Reshaping a minibinder against a Jannaschia Hint domain

One arginine stood out at the binding site: it sat in a target loop and met an aspartate, an asparagine and a tyrosine of the starting binder. The target was a Hedgehog/Intein (Hint) domain-containing protein from Jannaschia, and its partner was a 72-residue minibinder. All structures and outcomes here were predicted by computer, and none was tested experimentally.

Target sequence: MYRAGNTFPRGSVLPQPLPRPARSRPLGTPVLPGRTMRHALPQGTRILAADGEIPVEALSPGSRVVTRDRGMVEIRAVHRAPVPAGQEMILVPVGAMGRGRPGCDLLLVPDQPVVLRGWRAQTLFRAREARVAIGRIADGTVIRHVHGPAMLAVSLVLDGPSALYAEGLEVVSASIDAI

Starting binder: DLDDLNITEKQKEILEKIIEEYGVDSYEYASAPKYGMNILLLSFKNSKGKRGYANADIYKDDDEVELYVNGQ

Folding the sequences together gives this model.
Amino acid sequence: MYRAGNTFPRGSVLPQPLPRPARSRPLGTPVLPGRTMRHALPQGTRILAADGEIPVEALSPGSRVVTRDRGMVEIRAVHRAPVPAGQEMILVPVGAMGRGRPGCDLLLVPDQPVVLRGWRAQTLFRAREARVAIGRIADGTVIRHVHGPAMLAVSLVLDGPSALYAEGLEVVSASIDAI
Amino acid sequence: DLDDLNITEKQKEILEKIIEEYGVDSYEYASAPKYGMNILLLSFKNSKGKRGYANADIYKDDDEVELYVNGQ
Repeated sequence: MYRAGNTFPRGSVLPQPLPRPARSRPLGTPVLPGRTMRHALPQGTRILAADGEIPVEALSPGSRVVTRDRGMVEIRAVHRAPVPAGQEMILVPVGAMGRGRPGCDLLLVPDQPVVLRGWRAQTLFRAREARVAIGRIADGTVIRHVHGPAMLAVSLVLDGPSALYAEGLEVVSASIDAI
Repeated sequence: DLDDLNITEKQKEILEKIIEEYGVDSYEYASAPKYGMNILLLSFKNSKGKRGYANADIYKDDDEVELYVNGQ
């Protein structure tokens, strides 16, 4: 069972899964009802909003969230969907992205785009910044494929794809243009 | 203004230079103390006449400011 990290530093409450090969879906589409999702955050993930860090499930249309690339913007829709146990996910342990980020262990769908900056973007993609699916940077040791528990996934829909802060990671939202 | 923000004098000097350099005409502020930072969300009219954005990440344990300019 995954939950949003409320304190730092903290031992993971997740079972410490052994690395698992993503044989069936290495860049797999999340198994969410009715569509392919590229943006889905576990319930409890804290999003940086105008009023501070807010659990993603507590956000509503009209809430203002901080973006890296479009200033502070309003959420247009919030979608929730159950994710059955056993789905291939990417585990991003607390602090794995530097500067204490993420602030807790995160379980992300493999297609979830994240923004890389600094040495990772320069080393891996020869760029100052890169937007890549989190599954593409799984190294099999720290950031790795796992089979996740049953959970509730929350998707934030903005006017255009924007980088949000989710537990301090820059993750790319859904957008009305993609609906 | 900047004096109302919880920032060091060095950070204030850096931000004032950024505001002047880019012609920043508005900003908003977001606090993320759990990650040891605050963010100044800067907005300005770029050389093409379109709205430009930049985020200034202001870390509590660092006197410097990390600037990320978002051009489109």

Each round made swaps in the current lead, the best binder up to that point, beginning with the starting design.

Round 1. Tyr35 to Lys, Met37 to Asp and Asn70 to Gln came together. In a binder loop, Tyr35 had hydrogen-bonded to target Glu53 and the Glu167 backbone. Met37, on strand 2, had touched target Arg101 and Tyr165, and Asn70, on strand 4, had bonded to the backbone of target Arg68. In terms of predicted binding, the set was a large step backward. No reliable placement emerged, so the new contacts were unknown.

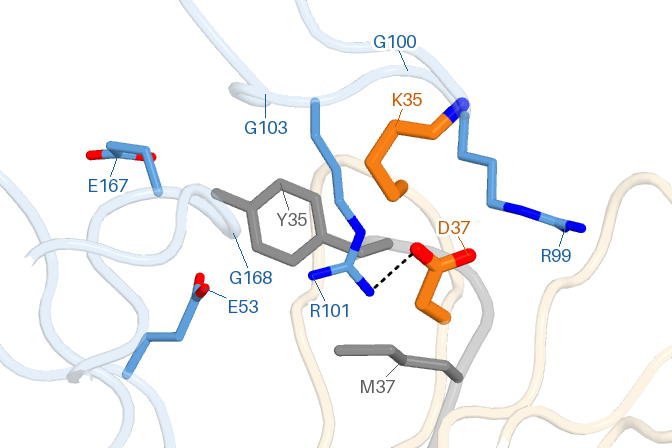
Tyr35 to Lys and Met37 to Asp near target Glu53, Arg101 and Glu167, with old side chains gray, new ones orange and target residues blue. In every panel, a dashed line is a polar contact in that particular model; the discussion ignores those that don't recur across predictions.

Round 2. Met37 to Phe was paired with Leu41 to Asn, both on strand 2. The methionine had rested against target Arg101 and Tyr165, the leucine against target Val66 and Met72. What the pair did to modelled binding was weaken it. The complex was uncertain, though a polar amide plausibly suited the leucine's hydrophobic patch poorly.

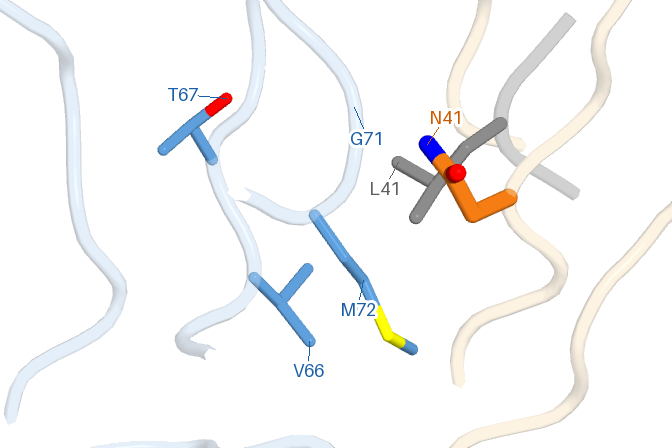
Leu41 to Asn beside target Val66, Gly71 and Met72.

Round 3. The swaps were Lys34 to Tyr, Tyr53 to Val and Asn70 to Glu. The binder's loop lysine had formed a salt bridge with target Glu167, its strand 3 tyrosine had leaned on target Arg70, and its asparagine had met target Arg68 and Asp69. For binding, the trio was predicted to be highly detrimental. Without a trustworthy structure, no single swap could be blamed.

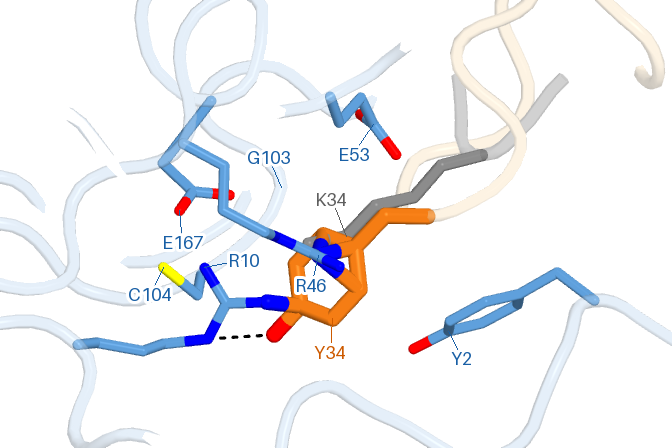
Lys34 to Tyr near target Arg46, Glu53 and Glu167.

Round 4. Lys34 to Gln, Leu41 to Phe and Asp57 to Pro were combined. The old residues had engaged target Glu167, the Val66 and Met72 patch, and Arg68, respectively. Under these swaps, the computed interface became much weaker. The binder could not be placed with confidence. Proline lacks a backbone amide hydrogen and may have disrupted strand 3, but it was not tested alone.

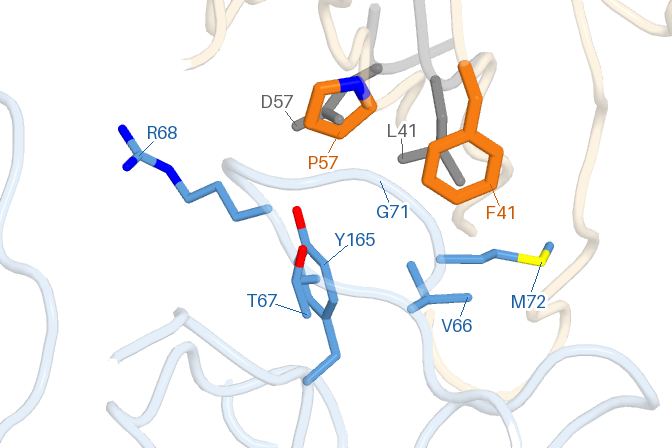
Leu41 to Phe and Asp57 to Pro with target Val66, Arg68, Met72 and Tyr165.

Round 5. Ser31 to Lys accompanied Asn55 to Glu and Tyr59 to Glu. The serine, on strand 1, had grazed target Leu48. On strand 3, the asparagine had hydrogen-bonded to the backbone of target Thr67, and the tyrosine had met target Arg99 and Arg101. Predicted binding fell far behind that of the current lead. The arrangement was unresolved, but added negative charge apparently could not offset the losses, even near arginines.

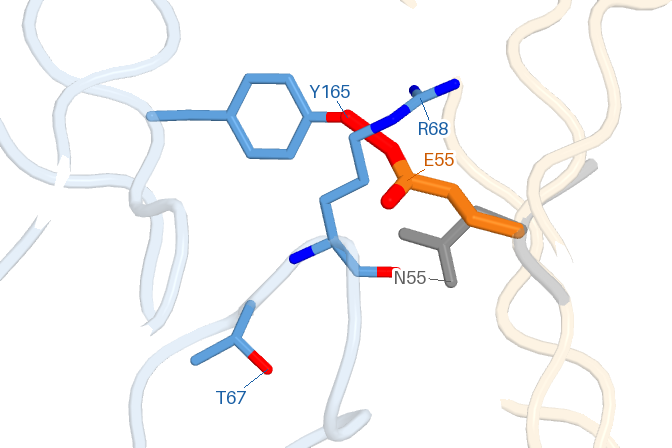
Asn55 to Glu near target Thr67, Arg68 and Tyr165.

Round 6. The swaps were Met37 to Gln, Tyr68 to Asp and Asn70 to Glu. Binder Tyr68, on strand 4, had lain against target Arg68 and Arg117, while the methionine had touched target Arg101 and Tyr165 and the asparagine target Arg68 and Asp69. Their effect on modelled binding was to weaken it. No dependable contacts emerged, though losing an aromatic ring beside the arginines was one possible cost.

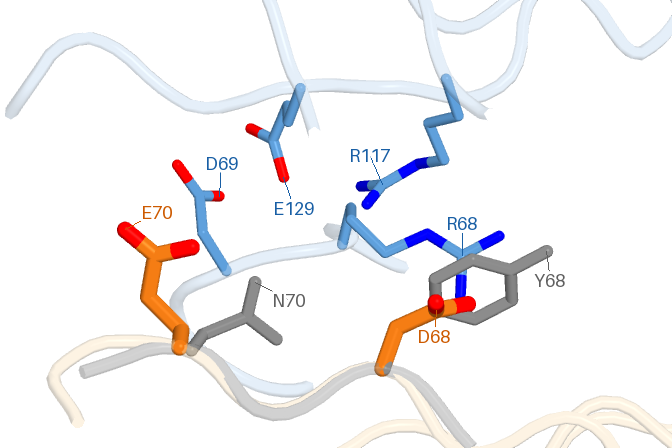
Tyr68 to Asp and Asn70 to Glu, laid onto the earlier design's pose, near target Arg68, Asp69 and Arg117.

Round 7. Tyr35 to Phe was paired with Leu41 to Asn. The tyrosine had contacted target Glu53, Glu167 and Gly168, the leucine target Val66 and Met72. The pair was detrimental to predicted binding, so the starting design remained the current lead. The modelled complex was too uncertain to show which swap mattered.

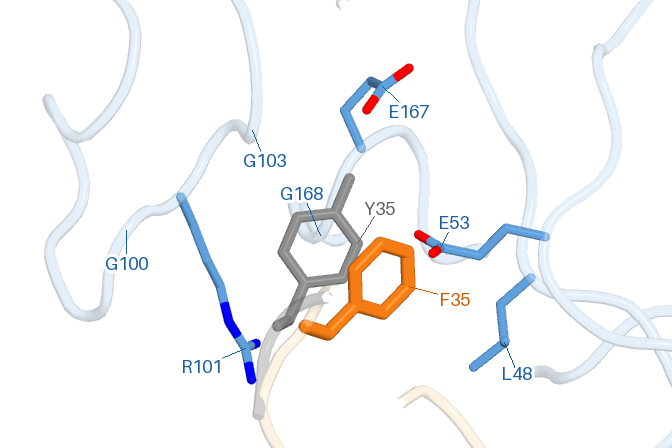
Tyr35 to Phe, laid onto the earlier design's pose, near target Glu53, Glu167 and Gly168.

Round 8. Tyr29 to Phe, Tyr35 to Phe and Asp57 to Glu came together. Binder Tyr29 had brushed target Met72, Tyr35 had hydrogen-bonded to target Glu53 and Glu167, and Asp57 had paired with target Arg68. Under these swaps, the predicted interface became stronger, and all three were carried forward. Phe29 made no lasting contact, while Phe35 gave up the tyrosine's hydrogen bonds and settled against target Gly103, Glu167 and Gly168. Glu57 formed salt bridges with target Arg101 and Arg117 and a hydrogen bond with target Tyr165, despite approaching target Glu170. Its longer reach was a plausible source of the gain, but was never isolated.

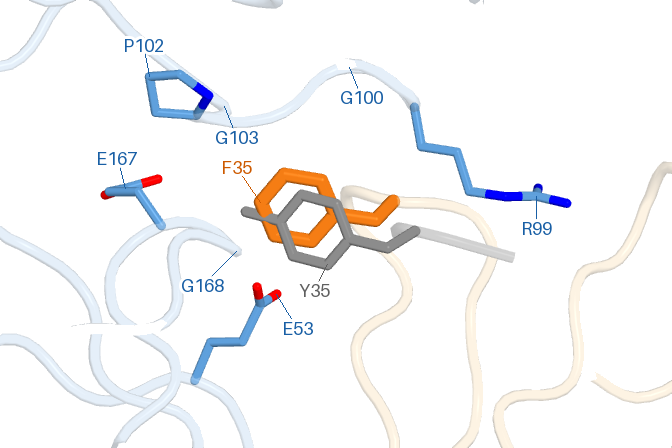
Tyr35 to Phe with target Glu53, Gly103, Glu167 and Gly168.

Round 9. Lys45 to Ile changed a strand 2 residue that had no persistent contact with the target. In terms of computed binding, it was an improvement, and it joined the current lead. The isoleucine made no regular contact either. Elsewhere, binder Glu66 gained a salt bridge with target Arg117, and binder Ile39 lost touch with target Leu48. Isoleucine's preference for strands may have steadied the binder, but no direct contact explained the result.

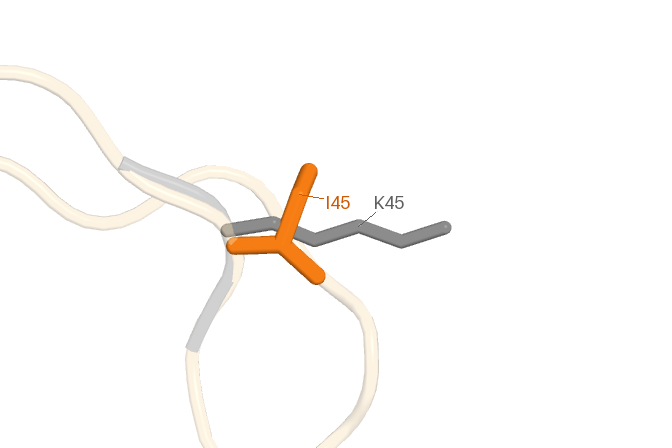
Lys45 to Ile, with no target residue close enough to be drawn.

Round 10. The swaps were Glu28 to Arg, Phe35 to Asp and Tyr68 to His. The glutamate, on strand 1, had paired with target Arg64. The phenylalanine had nestled among the target loops bearing Gly103 and Glu167, and the tyrosine had met target Arg68 and Arg117. The set greatly weakened predicted binding. No credible placement was found, perhaps because the new arginine and aspartate would each have faced a like charge.

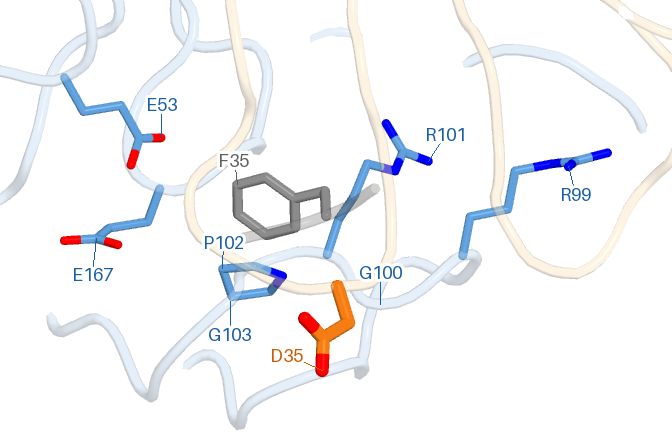
Phe35 to Asp near target Glu53, Arg101, Gly103 and Glu167.

Round 11. Leu41 to Arg replaced the side chain covering target Val66, Gly71 and Met72. For binding, this swap was computed to be strongly detrimental. The binder's position became uncertain, probably because a long, charged side chain was a poor match for that nonpolar patch.

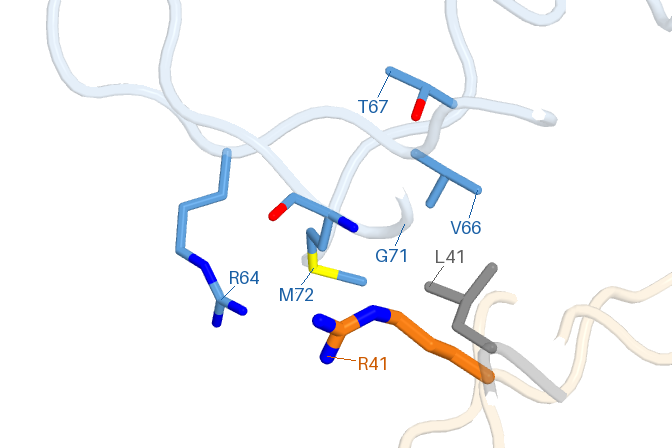
Leu41 to Arg beside target Arg64, Val66 and Met72.

Round 12. Lys17 to Glu was paired with Tyr68 to Phe. The lysine, in helix 1, had no consistent target contact, while the tyrosine had lain against target Arg68 and Arg117, hydrogen-bonding to the latter. With this pair, the modelled interface became much stronger, and both swaps were kept. Glu17 made no lasting contact, and Phe68 still touched both arginines. Binder Lys34 gained a backbone hydrogen bond to target Glu53 but lost its salt bridge with target Glu167. The tyrosine's hydroxyl thus seemed dispensable, although the contacts did not reveal which swap brought the gain.

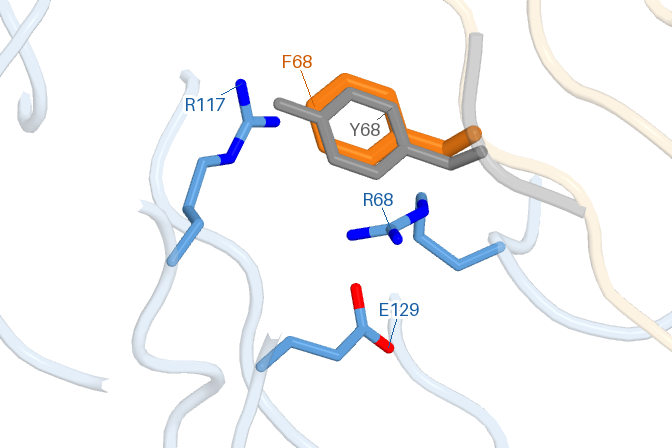
Tyr68 to Phe with target Arg68, Arg117 and Glu129.

Round 13. Leu41 to Asn came with Gly52 to Ala. The leucine had touched target Val66, Gly71 and Met72, while the strand 3 glycine had no regular target partner. In terms of predicted binding, this was a large step backward. The binder shifted, Ala52 made no stable contact, and Asn41 retained only target Gly71, suggesting that lost hydrophobic packing was costly.

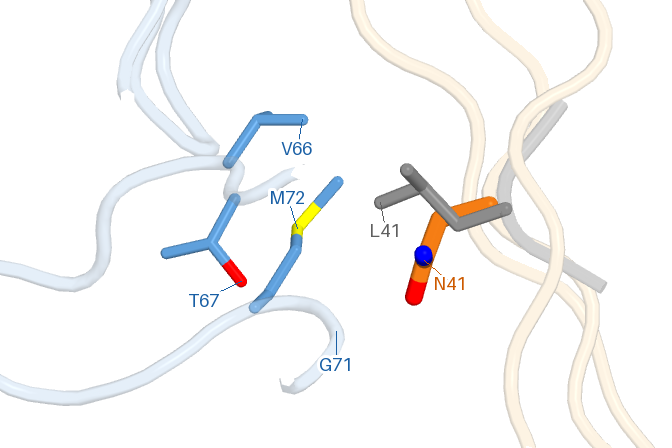
Leu41 to Asn near target Val66, Thr67, Gly71 and Met72.

Round 14. Lys10 to Glu, at a helix 1 position without steady contacts, accompanied Leu41 to Asn at the target's Val66 and Met72 patch. What they did to computed binding was weaken it sharply. Glu10 found no target partner, the binder shifted again, and Asn41 reached only target Gly71. Suspicion fell on the swap shared with the previous round.

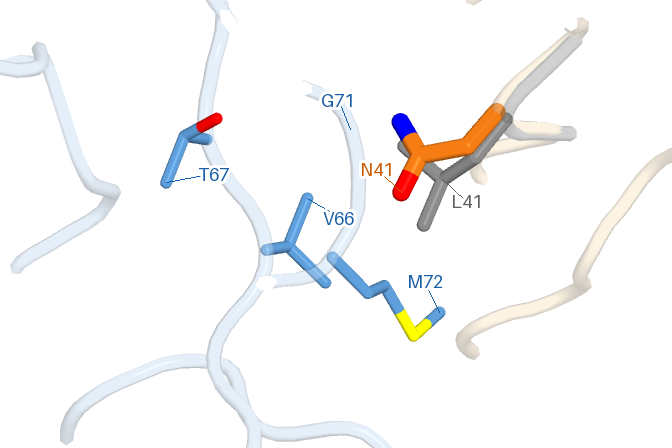
Leu41 to Asn, with the old binder laid onto the new pose, near target Val66, Gly71 and Met72.

Round 15. Lys34 to Ser shortened a loop residue that had rested against target Glu53 and, despite their like charges, target Arg46. The swap was highly detrimental to predicted binding. Ser34 hydrogen-bonded to both residues, and binder Phe35 moved toward them, leaving target Gly100, Arg101 and Gly103. The long, charged lysine may have positioned this loop in a way that new hydrogen bonds could not replace.

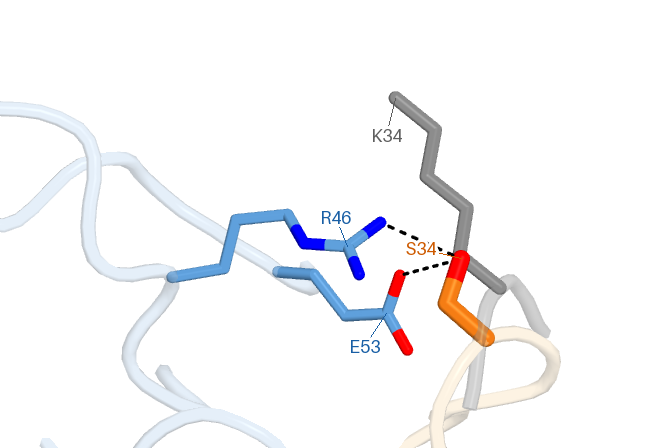
Lys34 to Ser with target Arg46 and Glu53.

Round 16. Leu41 to Asn was made alone, where the leucine had covered target Val66, Gly71 and Met72. Under this swap, the predicted interface became much weaker. Asn41 touched target Gly71 and hydrogen-bonded to the backbone of target Met72, while binder Phe35 again left target Gly100, Arg101 and Gly103. This swap was therefore enough for a large loss, probably because a polar bond could not substitute for hydrophobic packing.

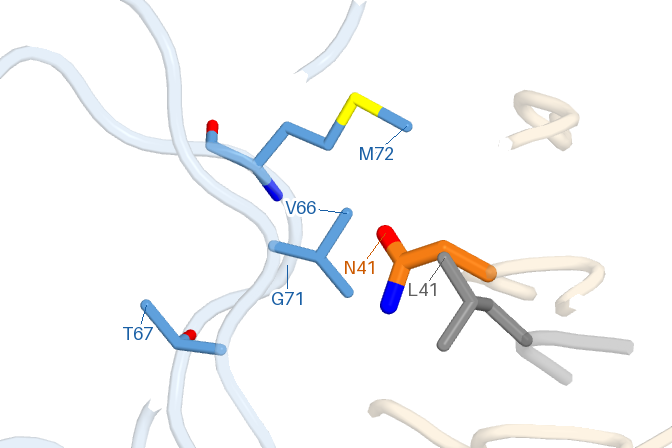
Leu41 to Asn with target Val66, Thr67, Gly71 and Met72.

The best design overall was the one from round 12, predicted to bind far better than the start. It carried Lys17 to Glu, Tyr29 to Phe, Tyr35 to Phe, Lys45 to Ile, Asp57 to Glu and Tyr68 to Phe, and its interface was modelled with confidence.

Final binder: DLDDLNITEKQKEILEEIIEEYGVDSYEFASAPKFGMNILLLSFINSKGKRGYANAEIYKDDDEVELFVNGQ

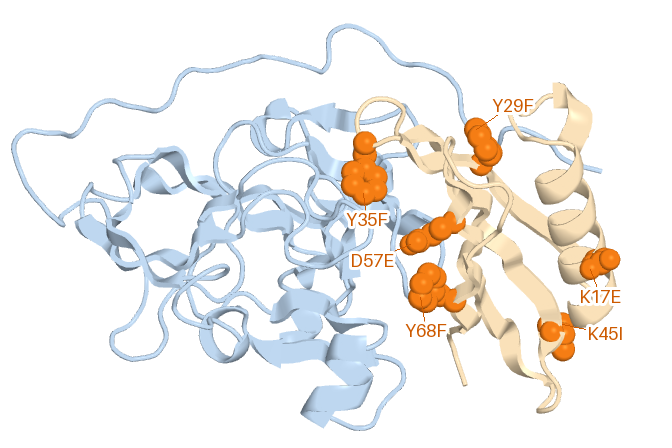
The whole final complex, with the target pale blue, the binder pale orange and side chains that differ from the start as orange spheres.

The predictions favored a binder that combined nonpolar packing with well-placed acids. Single swaps gave the clearest support to leucine at binder position 41, over target Val66 and Met72, and lysine at 34, against target Arg46 and Glu53. Grouped swaps supported phenylalanine at 35, among the target's glycine-containing loops, phenylalanine at 68, against target Arg68 and Arg117, and glutamate at 57, reaching target Arg101, Arg117 and Tyr165. Isoleucine at 45 helped without any steady target contact.

Around these positions, binder Glu28, Asp62 and Glu66 paired with target arginines, binder Tyr53 and Tyr59 lay against target Arg70 and Arg99, and binder Met37 and Ile39 covered target Tyr165. Binder Asn55 and Asn70 bonded to the target backbone. The predictions argued against asparagine or arginine at 41 and serine at 34. Less certainly, since these came only in groups, they also disfavored charge at 35, proline at 57, arginine at 28, and trading the interface's tyrosine or phenylalanine rings for acids.